# A helical minibinder against an Enterococcus mobilization protein

The surface that the binder covers on this Enterococcus mobilization protein is long and mostly helical. Leucines, valines and phenylalanines form its nonpolar middle, charged and polar side chains line its edges, and a loop lies at one end. The binder, 77 residues long, lays two helices along it.

Target sequence: MNDEMLKNQQEIVKVEKHQEKLSNEKRVLEEKLLQLQDVLQKGFQQLAESKHEALQRGYTSTQWLHKNNETKQHIFQRQLRQANEELNHTYNKAIQKLETEREELQAQWRNLSWD

Starting binder: MREREEREREERERERERREKLRPTIRQLAFLVFEVYEDIEKFHFSYDLDRFLIKIIALLLKILAYFMKMVKYASKR

Predicted structure:
Amino acid sequence: MNDEMLKNQQEIVKVEKHQEKLSNEKRVLEEKLLQLQDVLQKGFQQLAESKHEALQRGYTSTQWLHKNNETKQHIFQRQLRQANEELNHTYNKAIQKLETEREELQAQWRNLSWD
Amino acid sequence: MREREEREREERERERERREKLRPTIRQLAFLVFEVYEDIEKFHFSYDLDRFLIKIIALLLKILAYFMKMVKYASKR
């Protein structure tokens, strides 16, 4: 048993476990952002329904508040889209760095096995 | 006179109903804030992830504050 080959294999396993951990974390956060999108959409739908009901009864005092709701919804949805893009960029960059490290360790393992 | 008072009472009741419709949304947002906070504590963070996760929490809190403001507006009448 070659000690250098054993240490190299142990490092490959550590990198692979780290990649799996980061992928799982990304998935968890993606699910939370999807839940936020759903809550955001439903919440603004409820505000729009309240506006419609008030207008049907002739209560126009809240109409300017509902105009602001549409603008605010677009702002929040844009910020949420940007958060999703940042999540993907940050995690994919970290996972790619680990993939490069894994490939280097595999090349070292092959060189050790030849000698 | 009586009809005006009845209309005002009915409007106050409908405003209360609108507030109650928004409370599940506020509850769900507050729940998401706590869940993301727990995830942050469980994750072993790199420097870049800390900055990103702070931005997510800030966005969640802004949205929560907005819907709480809408509930407060409905209750002022």

All structures and binding outcomes here are computed predictions, not laboratory measurements. Each candidate carries replacements in the binder and is compared with the reference, the best design up to that point.

## 1. Leu49Arg + Phe67Thr

In the binder's second helix, Leu49 rests on target Thr90 and Tyr91, and Phe67 on target Gly43, Phe44 and Leu47. Placed in the reference, the replacements shift predicted binding unfavorably. Arg49 only grazes target Leu22 and Thr90, and Thr67 scarcely reaches target Leu40. Lost nonpolar packing at either site could be responsible.

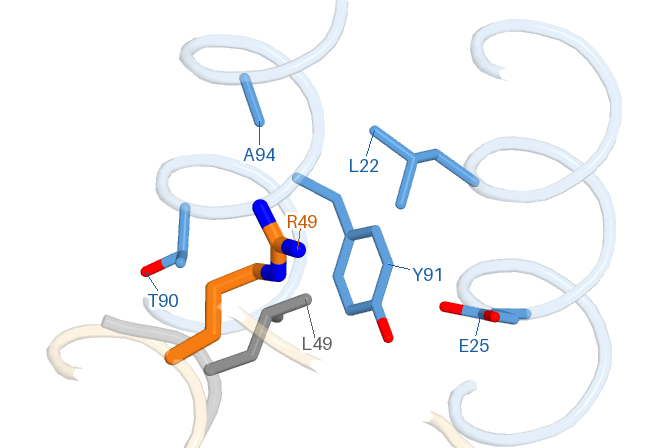
Leu49Arg near target Leu22, Thr90 and Tyr91, with the old side chain gray, the new one orange and target residues blue. In every panel, a dashed line is a polar contact in that particular model; the text counts only contacts that most of the models share.

## 2. Lys55Arg + Ile63Phe

Binder Lys55 forms a salt bridge with target Glu86, while Ile63 sits against target Leu36, Leu40 and Phe76. Predicted affinity goes down. Both new residues keep the same partners, so the contacts offer little explanation, although a rigid ring may fit less comfortably than isoleucine.

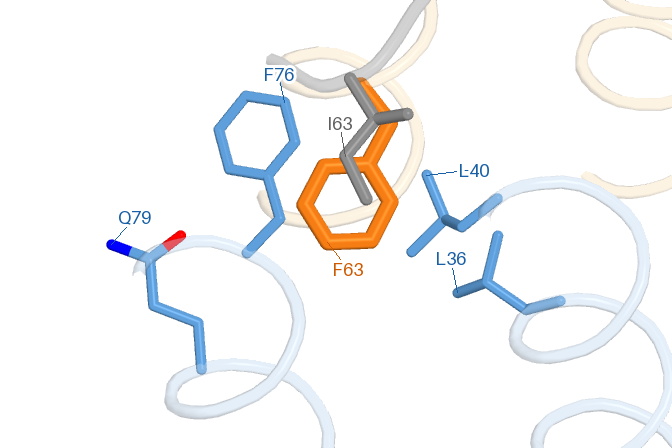
Ile63Phe with target Leu36, Leu40, Phe76 and Gln79.

## 3. Leu49Ile + Tyr73Glu

Binder Leu49 touches target Thr90 and Tyr91, and Tyr73, late in the second helix, touches target Trp64 and Leu65. The modelled affinity exceeds that of the reference, and both replacements are carried forward. Ile49 stays on target Tyr91, while Glu73 retains target Leu65 and forms a salt bridge with target Lys67. Either the new charge pair or the reshaped nonpolar contact may help.

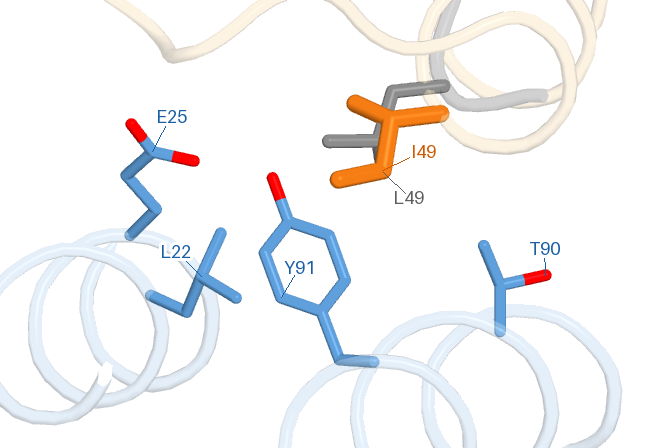
Leu49Ile with target Leu22, Glu25, Thr90 and Tyr91.

## 4. Leu22Ala + Val36Ile

In the binder's first helix, Leu22 lies on target Gln46 and Leu47, and Val36 on target Lys32. The variant is predicted to bind far worse than the reference. Ile36 still meets target Lys32, but Ala22 has no stable partner, and binder Arg18 and Lys21 also lose packing. Removing the leucine plausibly loosens this stretch, though the isoleucine may contribute.

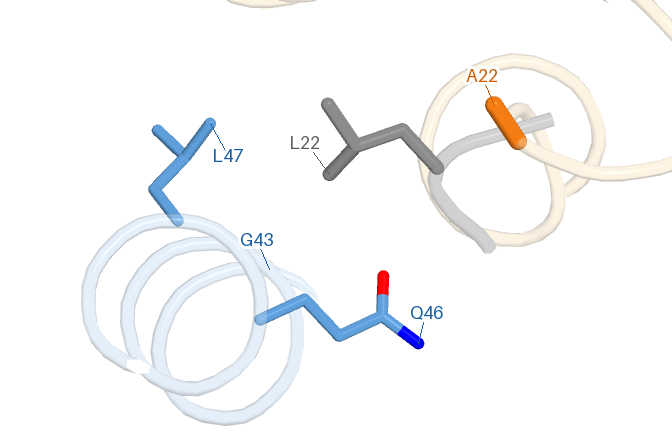
Leu22Ala with target Gly43, Gln46 and Leu47.

## 5. Lys42Arg + Phe52Gln

Binder Lys42 makes a backbone hydrogen bond to target Lys21, and Phe52 covers target Ala83, Glu86 and Leu87. The replacements leave predicted binding about where it was, and the reference stands. Arg42 makes no lasting contact. Gln52 keeps target Glu86 and Leu87 and hydrogen-bonds to target Thr90, so this partly polar patch seems not to require a ring.

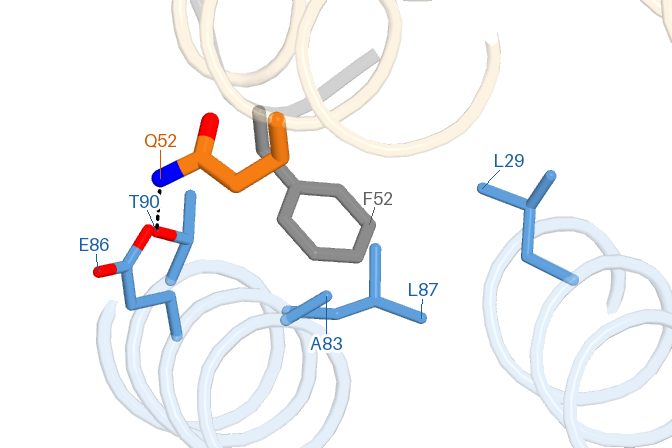
Phe52Gln with target Ala83, Glu86, Leu87 and Thr90.

## 6. Glu15Arg + Leu32His

Binder Glu15 has no consistent partner, whereas Leu32 nestles against target Lys32, Gln35 and Leu36. Computed affinity falls steeply. Arg15 is likewise unengaged, and His32 keeps only target Gln35. A polar ring is probably a poor substitute for leucine here, although the charge reversal at position 15 cannot be excluded.

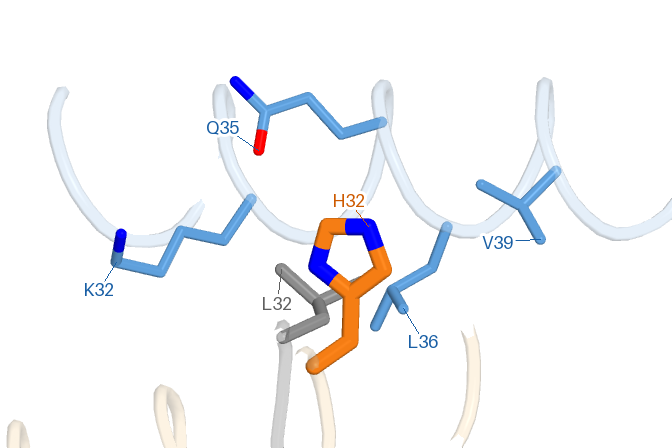
Leu32His with target Lys32, Gln35, Leu36 and Val39.

## 7. Glu11Gln + Phe67Trp

Binder Glu11 leans on Tyr59 in the target's loop, and Phe67 occupies the patch around target Gly43 and Phe44. The predicted affinity trails that of the reference by a wide margin. Gln11 keeps its partner, while Trp67 spreads across target Val39, Leu40, Gly43 and Phe44. Since the candidate with threonine also lost ground, this site may demand something close to phenylalanine in size.

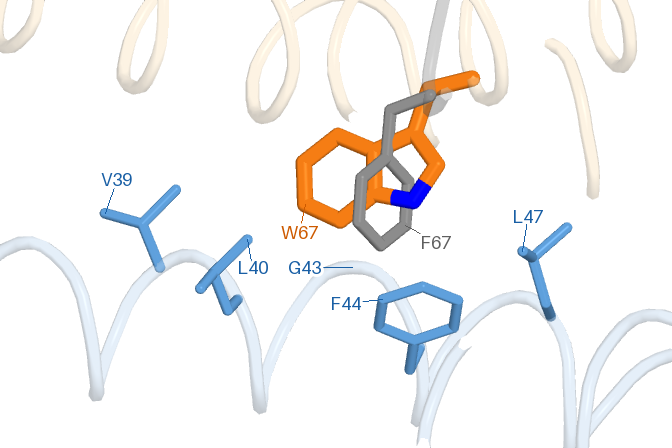
Phe67Trp with target Val39, Leu40, Gly43, Phe44 and Leu47.

## 8. Glu35Asp + Leu59Glu

Binder Glu35 pairs with the charge of target Lys32, and Leu59 contacts target Gln79 and Leu80. This variant's modelled binding is much worse. Asp35 preserves the salt bridge, but Glu59 exchanges its packing for a hydrogen bond to target Gln79. The likelier cost is a carboxylate placed beside nonpolar surface, where shedding water is poorly repaid.

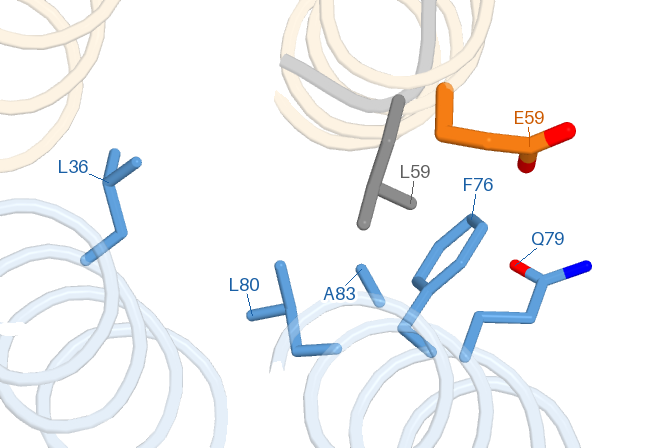
Leu59Glu with target Leu36, Phe76, Gln79, Leu80 and Ala83.

## 9. Arg18Tyr + Phe52Val

Binder Arg18 touches target Ser50 and Trp64, and Phe52 touches target Ala83, Glu86 and Leu87. With both replaced, predicted binding hardly moves, and neither is kept. Tyr18 meets target Leu47, Ser50 and His66, while Val52 meets target Glu86, Leu87 and Thr90. Together with the glutamine result, this suggests that position 52 is permissive.

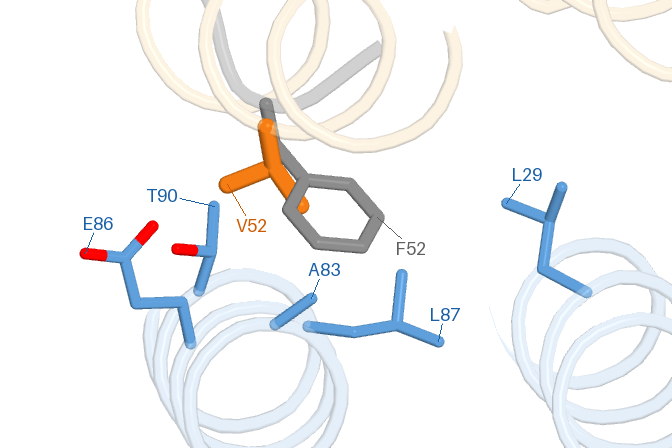
Phe52Val with target Ala83, Glu86, Leu87 and Thr90.

## 10. Leu29Asn + Val36Asn

Binder Leu29 and Val36, two helical turns apart, rest on target Val39 and Lys32 respectively. Predicted affinity drops sharply. The complex cannot be modelled with confidence, so no new contacts can be assigned. Asparagine is polar and a poor helix former, and may weaken both the nonpolar face and the helix that presents it.

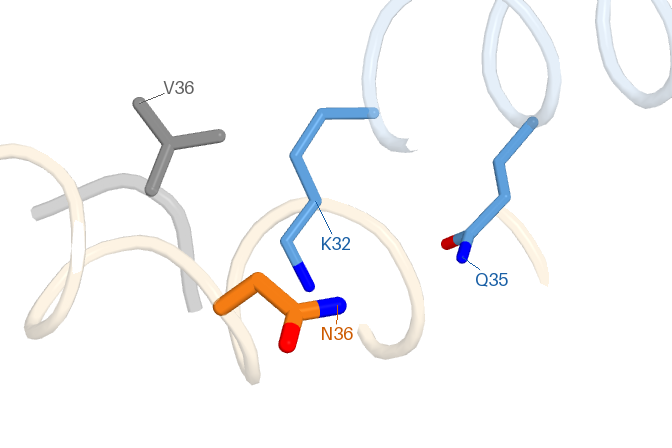
Val36Asn near target Lys32 and Gln35, with the variant laid onto the earlier design's pose.

## 11. Arg14Phe + Arg77Gln

Binder Arg14 presses against target Arg57, bringing two positive charges together, while the terminal Arg77 has no regular partner. The computed affinity surpasses that of the reference, and this candidate takes its place. Phe14 lies across target Glu53, Ala54, Arg57 and Tyr59, and binder Glu11 gains hydrogen bonds to target Thr60 and Ser61. Gln77 remains unengaged, so the benefit probably comes from trading repulsion for packing.

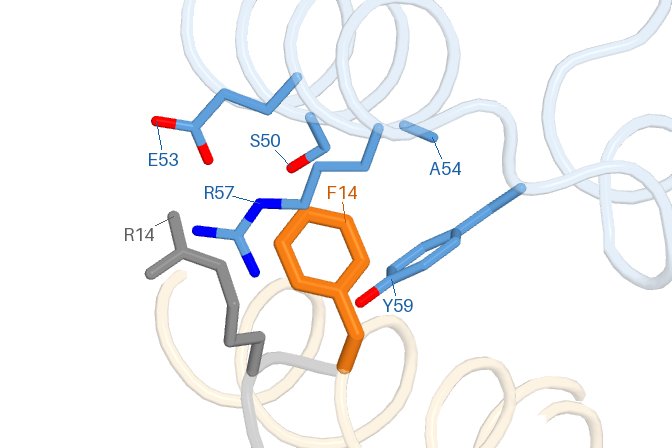
Arg14Phe with target Ser50, Glu53, Ala54, Arg57 and Tyr59.

## 12. Phe14Arg + His44Asn

Binder Phe14 covers the patch around target Ala54 and Tyr59. His44, in the loop between the binder's helices, touches target His18 and Leu22 and hydrogen-bonds to target His18 and Glu25. The variant is predicted to bind worse. Arg14 again faces the like charge of target Arg57, and Asn44 merely brushes target Lys21 and Glu25. This supports the case for Phe14, though the loss of the histidine may matter too.

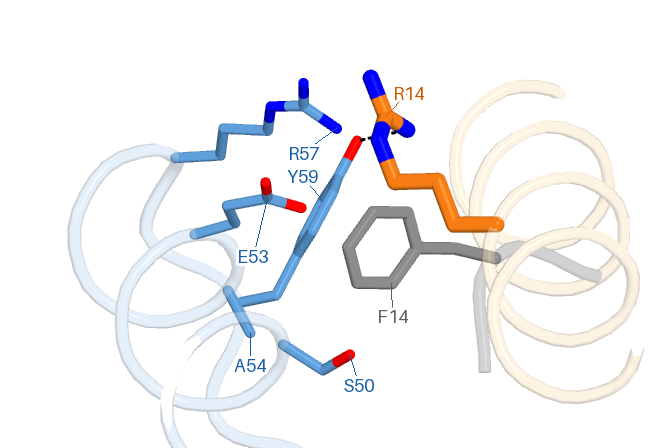
Phe14Arg with target Ser50, Glu53, Ala54, Arg57 and Tyr59.

## 13. Glu11Phe + Tyr66Phe

Binder Glu11 touches target Tyr59 and hydrogen-bonds to target Thr60 and Ser61. Tyr66 lies against target Phe44, Lys72 and Phe76 and hydrogen-bonds to target Asn69. The replacements leave modelled binding essentially unchanged, and the reference stays. Phe11 contacts target Tyr59 and Thr62, while Phe66 keeps the tyrosine's packing and adds target Leu47. Extra nonpolar contact may offset the missing hydrogen bonds.

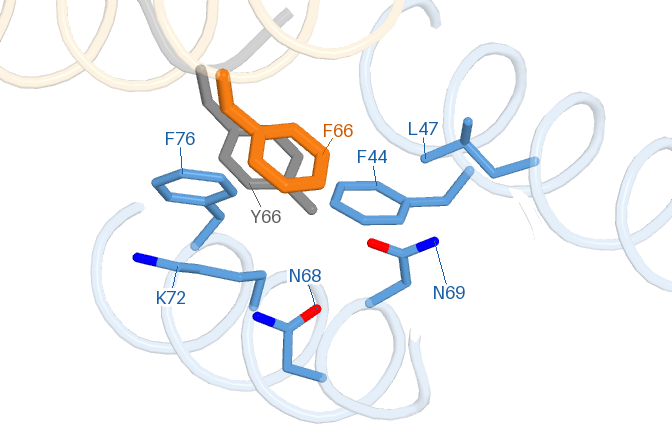
Tyr66Phe with target Phe44, Leu47, Asn69, Lys72 and Phe76.

## 14. Glu10Phe + Leu60Trp

Binder Glu10 only skims target Tyr59, and Leu60 sits on target Leu36. Predicted affinity goes far down. Phe10 reaches target Arg57, and Trp60 contacts target Lys32 and Leu36, but binder Phe14 loses target Arg57, and binder Lys21 and Leu22 lose target Gln46. Either ring may be displacing established packing.

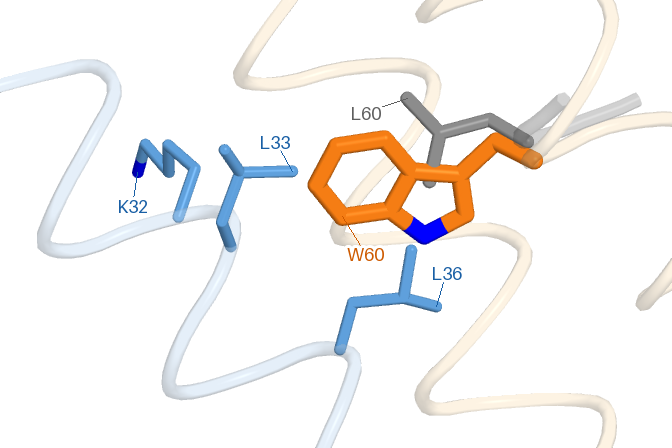
Leu60Trp with target Lys32, Leu33 and Leu36.

## 15. Glu11Asn + Phe67Val

Binder Glu11 hydrogen-bonds to the target's loop, and Phe67 rests on target Gly43 and Phe44. The expected affinity falls well short of the reference's. Asn11 keeps target Tyr59 and a bond to target Ser61, whereas Val67 has no persistent contact. Position 11 has already accepted phenylalanine without those bonds, so the likelier cause is a valine too short to fill the space beside the target's glycine.

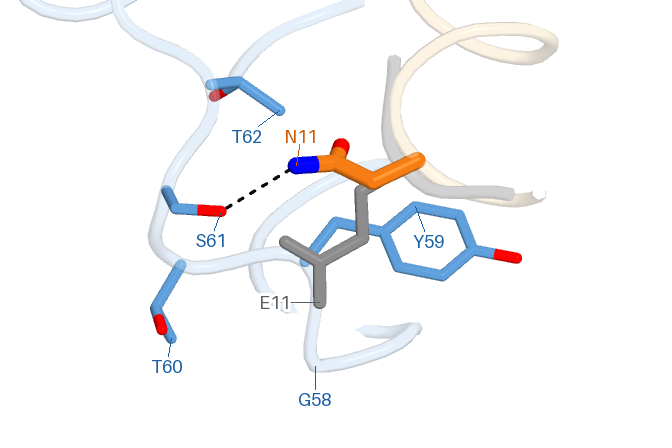
Glu11Asn with target Tyr59, Thr60, Ser61 and Thr62.

## 16. Leu22Met + Ile63Tyr

Binder Leu22 contacts target Gly43, Gln46 and Leu47, and Ile63 contacts target Leu36, Leu40 and Phe76. The variant's predicted binding is far worse. Met22 loses target Gly43, while Tyr63 keeps the isoleucine's partners and adds a hydrogen bond to the backbone of target Phe76. The contacts hardly explain so large a loss, but both positions have now fared badly twice, which suggests that exact shape matters.

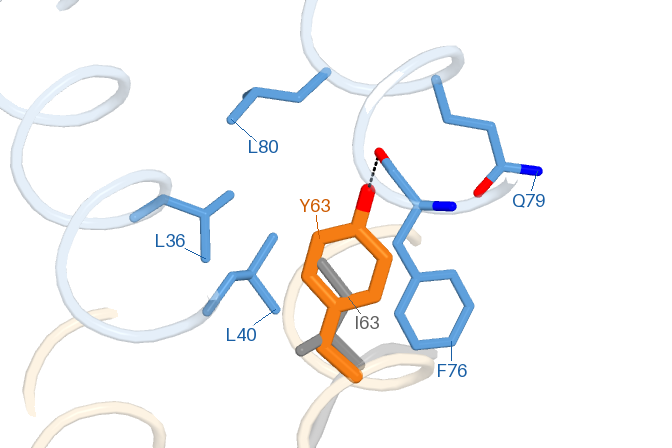
Ile63Tyr with target Leu36, Leu40, Phe76, Gln79 and Leu80.

## 17. Arg19Ile + Met70Phe

Binder Arg19 touches target Leu47 and hydrogen-bonds to the backbone of target Leu65, while Met70 lies loosely near target Leu47, Leu65 and Asn69. The replacements leave predicted binding about level, and neither is adopted. Ile19 makes only glancing contacts, but Phe70 settles on target Leu47, Leu65 and His66. A loss at one position may cancel a gain at the other.

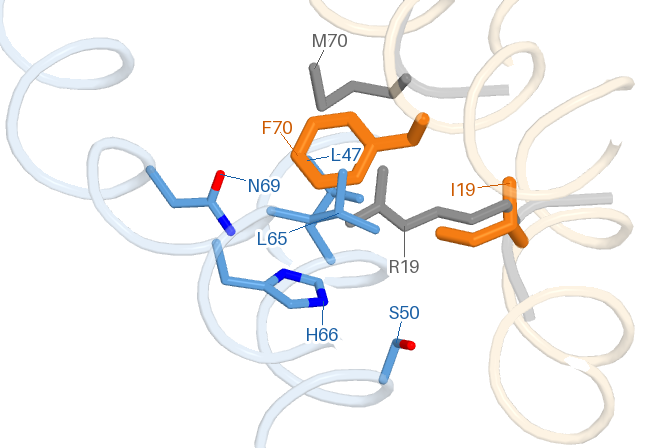
Met70Phe and Arg19Ile with target Leu47, Ser50, Leu65, His66 and Asn69.

## The resulting design

The best design is candidate 11, which differs from the start by Arg14Phe + Leu49Ile + Tyr73Glu + Arg77Gln. It is predicted to bind better than the starting binder, and its interface is modelled with confidence.

Final binder: MREREEREREEREFERERREKLRPTIRQLAFLVFEVYEDIEKFHFSYDIDRFLIKIIALLLKILAYFMKMVKEASKQ

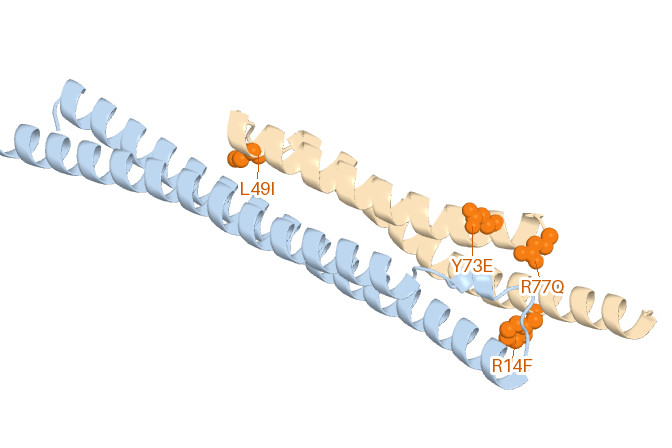
The final complex, with the target pale blue, the binder pale orange and the side chains that differ from the start as orange spheres.

## What the target asks of a binder

Because replacements come in pairs, preferences at single positions remain inferences. The predictions favor a closely fitted nonpolar face: binder Leu22 on target Gln46 and Leu47, Leu29 on target Val39, Leu32, Leu60 and Ile63 around target Leu36, Val36 on target Lys32, Leu59 by target Gln79, and Phe67 over target Gly43 and Phe44. Every candidate that shrinks, enlarges or adds polarity to one of these residues is predicted to bind worse, even when it gains contacts.

Toward the ends of the interface, the predictions favor phenylalanine at binder position 14, beside target Arg57 and Tyr59, and isoleucine at 49, on target Tyr91. Glu73 accompanies a predicted gain, although its salt bridge does not persist in the final model. Charges along the edges are complementary, with binder Glu35 and Asp39 facing target Lys32, Asp48 facing target Lys93, and Lys55 facing target Glu86. Binder position 52 appears tolerant, and 11, 18, 19, 66 and 70 each accept at least one alternative.

The features to avoid are a positive charge at binder position 14, polar or undersized residues in the nonpolar face, and bulkier rings at 60, 63 or 67.